The target is the BRCT domain of DNA ligase from Leptospira borgpetersenii serovar Hardjo-bovis.

Target sequence: SDQQPFAGQSWCVTGSFENFQPRDKAMDLVVYYGGRKVSAVSSKTTHLLAGPGAGSKLEKANELGIVVYNEKQFLDLLKSLKINFKNTI

Starting nanobody binder, numbered sequentially: EVQLVESGGGLVQPGGSLRLSCAASGFTFSAALMSWVRQAPGKGLEWIGRIDSIGMTNYNPSLKSLVTISRDNSKNTLYLQMNSLRAEDTATYYCARIEAGYDGLRQIWGQGTTVTVSS

Here is the predicted structure of the unmutated complex.
């Protein structure tokens, strides 16, 4: 069974989101499913979830080769992993 | 045991194209964050790009127009397509598995495959 789909990943979040208010709810899902939340974009970061207003964190993620998701891409990812986040709160 | 075996390297003329493969075993490839890096003779490591489990990519901006990373999860294989090759693209090319830890990213590397671009 696949209970930790975010294992081995470290995610940072920046910007604002329609489906995650506050935005840290998105990172709560990452952590619940085995990933790590990091507060900064750095060489320790594998993924950035970037909403509007991302600014310098997005630029740094691209410099470091960090995989970047927008909100729609993150929702599509959750769907592909069969995570029903509306029922987990 | 984790193993990554690169292949497809060789001699190619400037302007040519080449596709490298990386055969993976010993871990769940379909869930893994993978990357390609290269090292030209006498130079440091240069990252090429990363691809996550569902195919989302990020590329080194200096190489973005020349390379495409893809994966076939059913074959446990990672690919690097290179086009419009130049002499400065001569290097050993490595695939790597990337995993986040508390102290930073952990990378497990293959043995590499050598690409020589020469007229």
């Amino acid at each position: 069974s696949d209970q930790q789909p975010f294992a081995g990943q470290s995610w940072c979040v920046t910007g604002s989101f329609e489906n995650f208010q506050p935005r840290d709810k998105a990172m709560d899902l990452v952590v619940y499913y085995g990933g790590r939340k990091v507060s900064a974009v750095s060489s320790k970061t594998t993924h950035l979830l970037a909403g509007p207003g991302a600014g310098s964190k997005l630029e740094k993620a691209n410099e470091l080769g960090i995989v970047v998701y927008n909100e729609k891409q993150f929702l599509d990812l959750l769907k592909s992993l069969k995570i029903n986040f509306k029922n987990t709160i | 045991e984790v193993q990554l075996v690169e292949s497809g390297g060789g001699l190619v003329q400037p302007g040519g194209s080449l596709r490298l493969s990386c055969a993976a075993s010993g871990f769940t490839f379909s869930a893994a964050l993978m990357s390609w890096v290269r090292q030209a003779p006498g130079k440091g490591l240069e990252w090429i790009g990363r691809i996550d489990s569902i195919g989302m990519t990020n590329y080194n901006p200096s190489l973005k127009s020349l390379v495409t990373i893809s994966r076939d999860n059913s074959k446990n294989t990672l690919y690097l397509q290179m086009n419009s090759l130049r002499a400065e693209d001569t290097a050993t090319y490595y695939c790597a598995r990337i995993e986040a830890g508390y102290d930073g990213l952990r990378q497990i590397w293959g043995q590499g495959t050598t690409v020589t671009v020469s007229s």

All structures and effects on binding described here are computed, and none has been tested by experiment.

## Variant 1

Introducing Arg50Phe + Asp103Trp into the binder sharply lowers its predicted affinity. In the starting design, the initial running best, Arg50 in CDR2 rests against target Gly65, while Asp103 in CDR3 grazes target Lys44. With both replaced, the binder cannot be placed reliably on the target. The rigid aromatic rings may be hard to accommodate, but neither can be blamed alone.

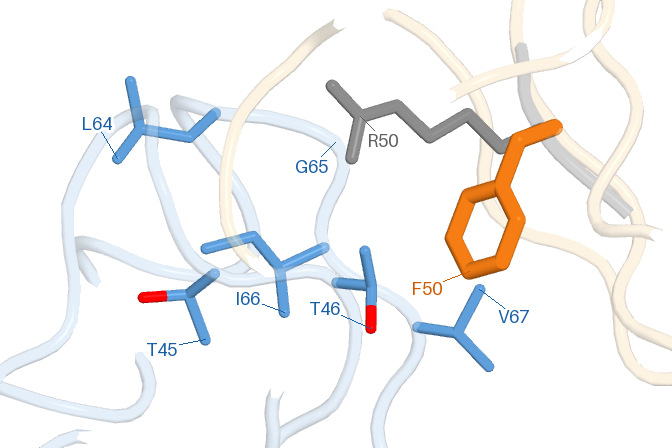
Arg50Phe overlaid on the earlier pose near target Thr46, Gly65 and Val67, with the old side chain gray, the new one orange and target residues blue. The close-ups each come from a single predicted structure, whose polar contacts are dashed; a bond that most other predictions lack is treated as absent in the text.

## Variant 2

Ile98Tyr + Leu105Ile is expected to leave the binder holding the target far less tightly. In CDR3, Tyr98 loses the faint contact that Ile98 makes with target Thr46. Ile105 keeps leucine's contacts with target Ser43, Lys44 and Thr46 and adds Thr45, while binder Leu33 gains target His47. These contacts do not explain so large a loss.

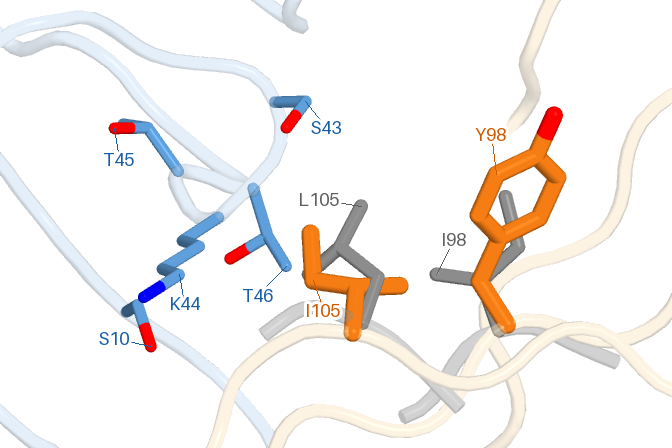
Ile98Tyr + Leu105Ile beside target Ser10 and the loop from Ser43 to Thr46.

## Variant 3

What Met56Lys + Gly101Thr does to predicted binding is weaken it greatly. Met56 in CDR2 lies against target Tyr69 and Gln73, and Gly101 in CDR3 just reaches target Arg36. The variant has no dependable pose. Putting a charge where methionine covers an aromatic ring is a plausible cost, although this pair does not separate the two changes.

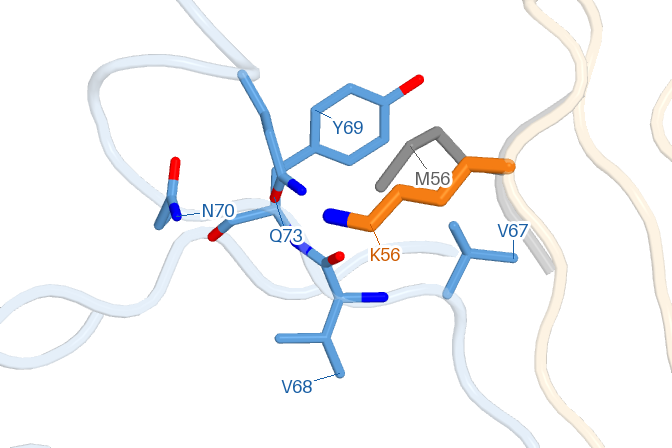
Met56Lys overlaid on the earlier pose near target Val67, Tyr69 and Gln73.

## Variant 4

The computed outcome for Leu33Asn + Asp52Glu, relative to the running best, is a large loss. Leu33 in CDR1 contacts target Thr46, and Asp52 in CDR2 hydrogen bonds to target His47 and Tyr69. The variant's placement is uncertain, so any explanation is an inference. Glutamate keeps the charge but may overshoot the hydrogen bond geometry, while asparagine removes nonpolar surface.

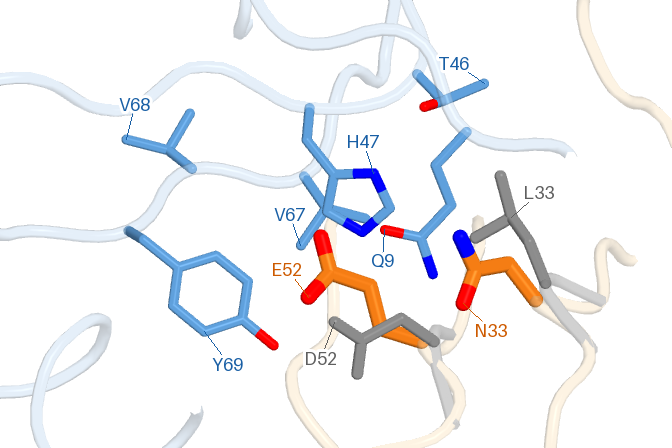
Leu33Asn + Asp52Glu overlaid on the earlier pose near target Thr46, His47 and Tyr69.

## Variant 5

The Ser53Gly + Tyr102Asp variant is predicted to associate with the target more readily than the running best. In CDR3, Tyr102 only brushes target Arg36, whereas Asp102 forms a salt bridge with it. Binder Trp47 also gains contact with target Leu64. Position 53 in CDR2 has no lasting contact before or after, so the new polar pairing is the likelier cause, although glycine could affect loop shape. Both changes are carried forward.

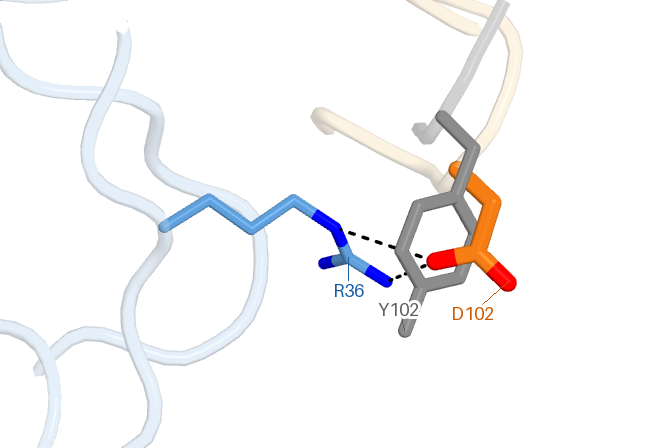
Tyr102Asp beside target Arg36.

## Variant 6

Introducing Glu99Asp + Gly104Thr lowers the binder's modelled affinity. These CDR3 positions stay at the margin of the interface, with 99 grazing target Gly8 and 104 grazing target Lys44. Binder Asp103 even gains a backbone hydrogen bond to target Lys44. The contacts offer no clear reason for the loss, and the pair is dropped.

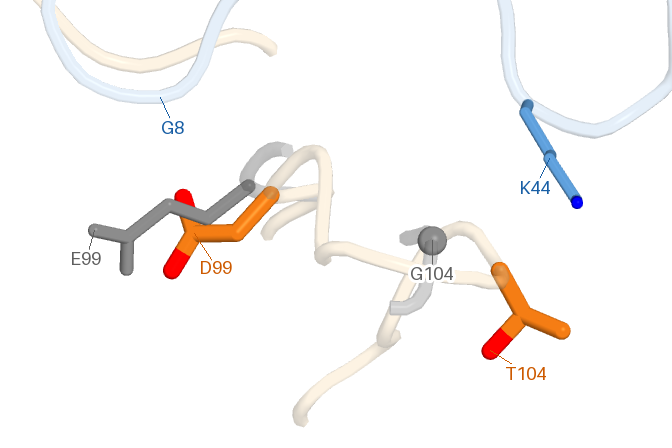
Glu99Asp + Gly104Thr beside target Gly8 and Lys44.

## Variant 7

Gly101Thr + Gln107Tyr is expected to leave the binder gripping the target more tightly. In CDR3, Thr101 touches target Arg36 as lightly as glycine does, and position 107 makes no persistent contact with either side chain. An effect on loop conformation is possible, but the contacts do not account for the gain. Both changes join the running best, and the tolerance of Thr101 points toward Lys56 as the difficulty in variant 3.

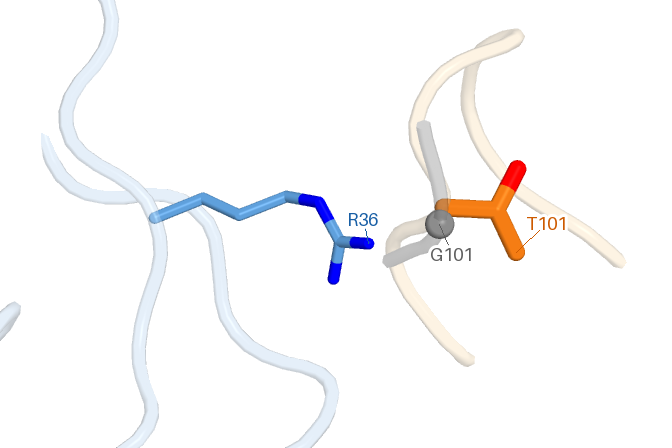
Gly101Thr beside target Arg36.

## Variant 8

The predicted effect of Asp52Val + Met56Gln is to weaken binding severely. In the running best, both CDR2 residues meet target Tyr69, with Asp52 also bonding to target His47 and Met56 touching target Gln73. No trustworthy pose emerges for the variant. Valine cannot make aspartate's hydrogen bonds, and glutamine is more polar than methionine, so the pair may undermine this patch from two sides.

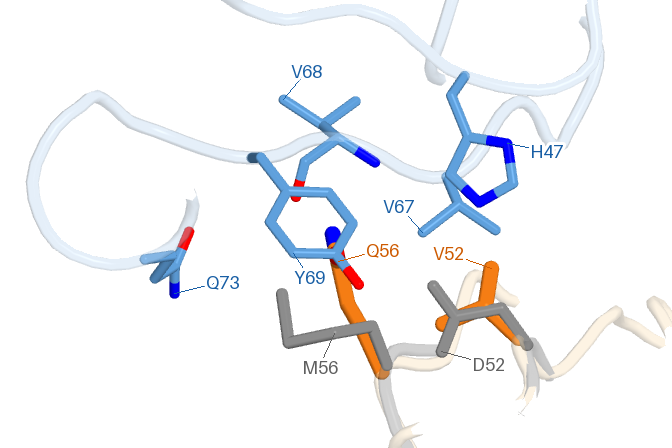
Asp52Val + Met56Gln overlaid on the earlier pose near target His47, Tyr69 and Gln73.

## Variant 9

For Leu33Thr + Leu105Lys, the computed outcome against the running best is a heavy loss. The two binder leucines converge on target Thr46, and Leu105 also lies along target Ser43 and Lys44. The variant cannot be positioned with confidence. Losing nonpolar cover over this loop is a likely cost, and the new lysine may also be repelled by target Lys44.

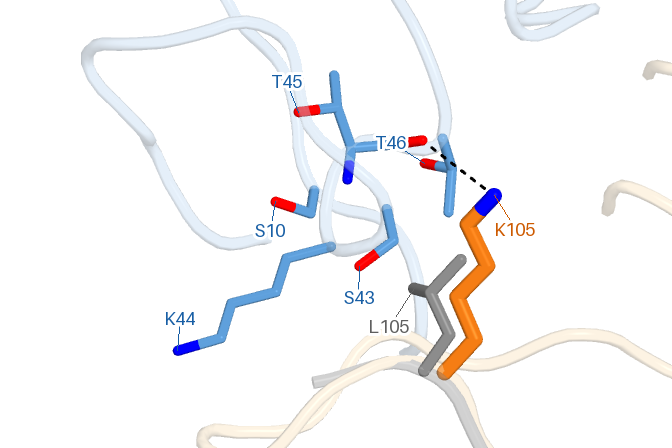
Leu105Lys with target Ser10, Ser43, Lys44 and Thr46.

## Variant 10

The Leu33Thr + Asp52Leu variant is predicted to associate far less readily than the running best. Thr33 trades leucine's contact with target Thr46 for one with Val67 and a hydrogen bond to His47. Leu52 rests on target Val67 and Tyr69, but aspartate's hydrogen bonds are gone.

The whole binder shifts. Its Thr28 and Ala31 reach target Pro5, and Ala31 bonds to target Gln9, while its Trp47 and Arg50 leave target Gly65 and its Met56 leaves target Tyr69. The new contacts apparently cannot repay the loss of the original arrangement.

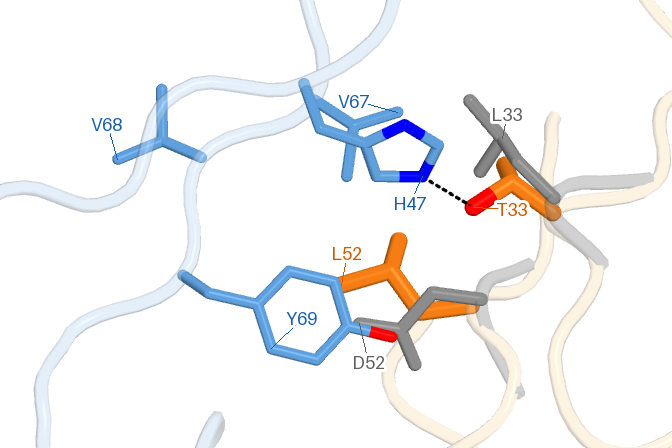
Leu33Thr + Asp52Leu near target His47, Val67 and Tyr69, with the old binder overlaid on the new pose.

## Variant 11

Introducing Arg50His + Leu105Tyr greatly lowers the predicted affinity. Binder Arg50 lies against target Gly65, and binder Leu105 against the loop containing target Thr46. Their replacements yield no reliable complex. As in variant 1, a ring at position 50 accompanies a large loss, but the bulky tyrosine at 105 could equally be responsible.

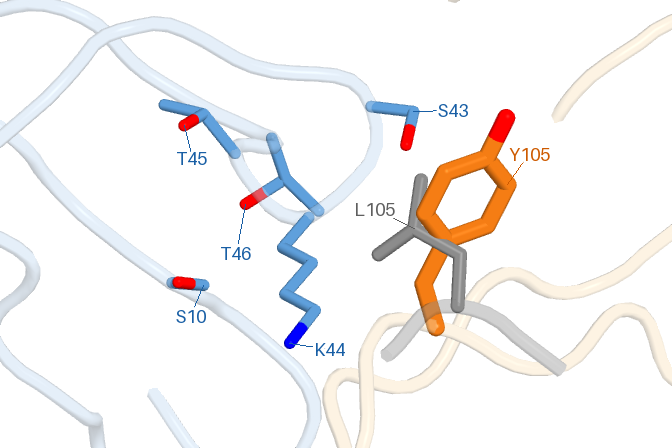
Leu105Tyr with target Ser10 and the loop from Ser43 to Thr46.

## Variant 12

Met56Lys + Asp102Tyr is expected to leave the binder attached much less tightly. The pair removes both the methionine against target Tyr69 and Gln73 and the carboxylate paired with target Arg36, and the resulting pose is uncertain. Disturbing CDR2 and CDR3 together may leave too little to hold the binder in place.

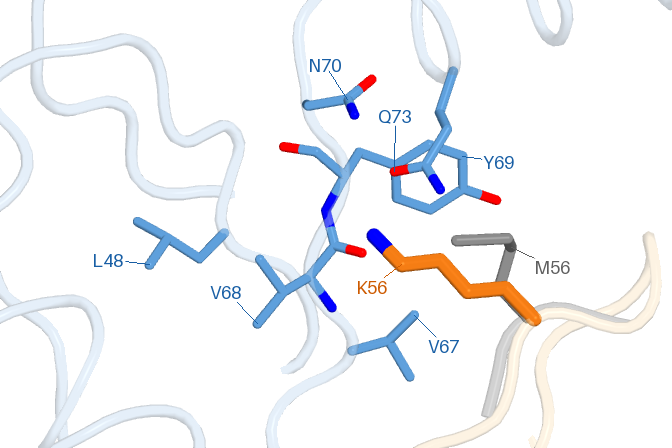
Met56Lys overlaid on the earlier pose near target Val68, Tyr69 and Gln73.

## Variant 13

What Met56Lys + Thr101Ser does to modelled binding is weaken it. Lys56 keeps methionine's contacts with target Tyr69 and Gln73, adds Val67 and hydrogen bonds to the backbone of Val68. Binder Ser101, like threonine, only skims target Arg36. Every variant with Lys56 has fared worse, though always with a second change. This suggests that partly burying its charge costs more than a hydrogen bond returns.

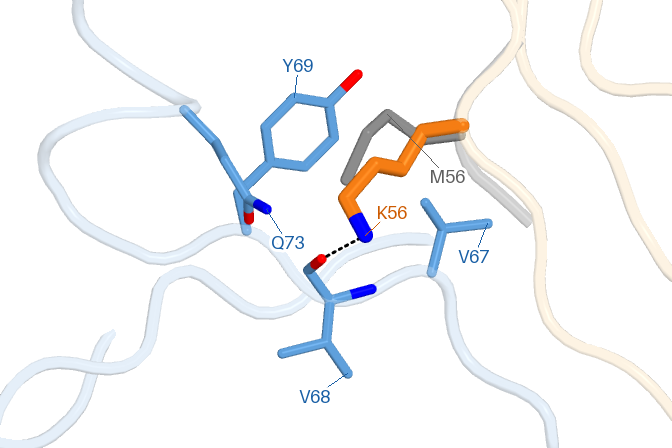
Met56Lys beside target Val67, Val68, Tyr69 and Gln73.

## Variant 14

The predicted outcome for Tyr59Met + Asp102Asn, compared with the running best, is about even. Position 59 in CDR2 has no stable target contact in either form. Asn102 replaces the salt bridge to target Arg36 with a hydrogen bond, which suggests that a short polar partner can serve without a full charge. The running best is retained.

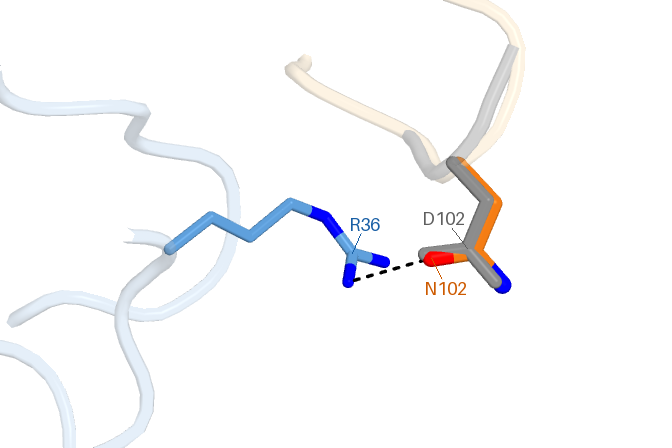
Asp102Asn beside target Arg36.

## Variant 15

The Asp102Glu + Leu105Ser variant is computed to associate much less readily than the running best. Glu102 loses the salt bridge and only grazes target Arg36 and Lys44, so charge alone seems insufficient. Ser105 hydrogen bonds to the backbone of target Ser43 but gives up leucine's broad contact with that loop, and binder Ala100 loses target Ser10. Either change could contribute, the first through excess length and the second through lost packing.

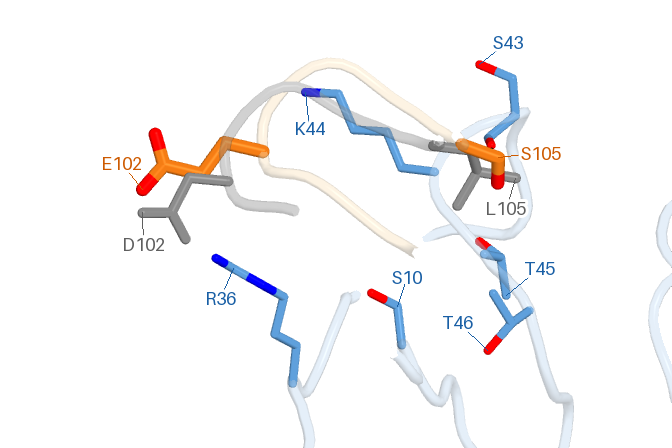
Asp102Glu + Leu105Ser near target Ser10, Arg36, Ser43 and Lys44.

## Variant 16

Introducing Arg50Ile + Ile54Val into CDR2 raises the predicted affinity. Ile50 keeps the contact with target Gly65 and adds Val67, while the smaller Val54 keeps target Leu77 but releases Tyr69. Nearby, binder Leu33 gains target His47 and binder Met56 gains target Val67, although binder Asn58 no longer presses against target Gly65 and Ile66. A compact aliphatic residue plausibly suits the nonpolar surface at target Val67 better than arginine, but the credit belongs to the pair. Both changes are kept.

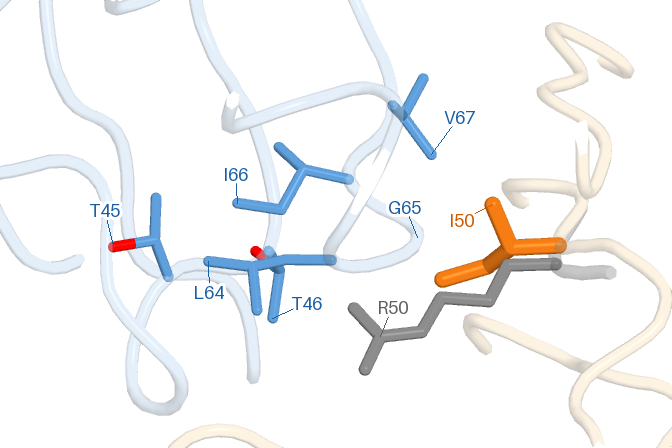
Arg50Ile near target Thr46, Gly65 and Val67.

## The resulting design

Variant 16 is the overall best and is predicted to bind far better than the start, with a confidently modelled interface. It carries Arg50Ile + Ser53Gly + Ile54Val + Gly101Thr + Tyr102Asp + Gln107Tyr.

Final sequence: EVQLVESGGGLVQPGGSLRLSCAASGFTFSAALMSWVRQAPGKGLEWIGIIDGVGMTNYNPSLKSLVTISRDNSKNTLYLQMNSLRAEDTATYYCARIEATDDGLRYIWGQGTTVTVSS

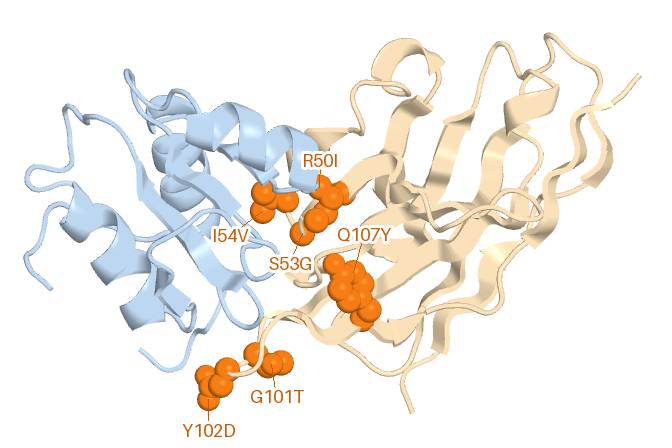
The whole final complex, with the target pale blue, the binder pale orange and side chains that differ from the start as orange spheres.

## What this target wants

The predictions favor short polar side chains at two binder positions. Asp52 hydrogen bonds to target His47 and Tyr69, and Asp102 pairs with target Arg36, where asparagine appears to serve about as well.

Around these, they favor nonpolar side chains without rings: Leu33 on target Thr46 and His47, Ile50 on target Gly65 and Val67, Val54 on target Leu77, Met56 across target Val67, Tyr69 and Gln73, and Leu105 along target Ser43, Lys44 and Thr46. Binder Trp47, Asn58 and Ala100 add hydrogen bonds to the target backbone, although no variant tests their replacement.

The predictions disfavor lengthening either aspartate, making position 52 nonpolar, placing a ring at 50, putting polar or charged residues at 33 or 56, and replacing Leu105, even with isoleucine. Because each of these cautions rests on paired changes, the firmest are those that recur: keep Leu33, Asp52, Met56 and Leu105.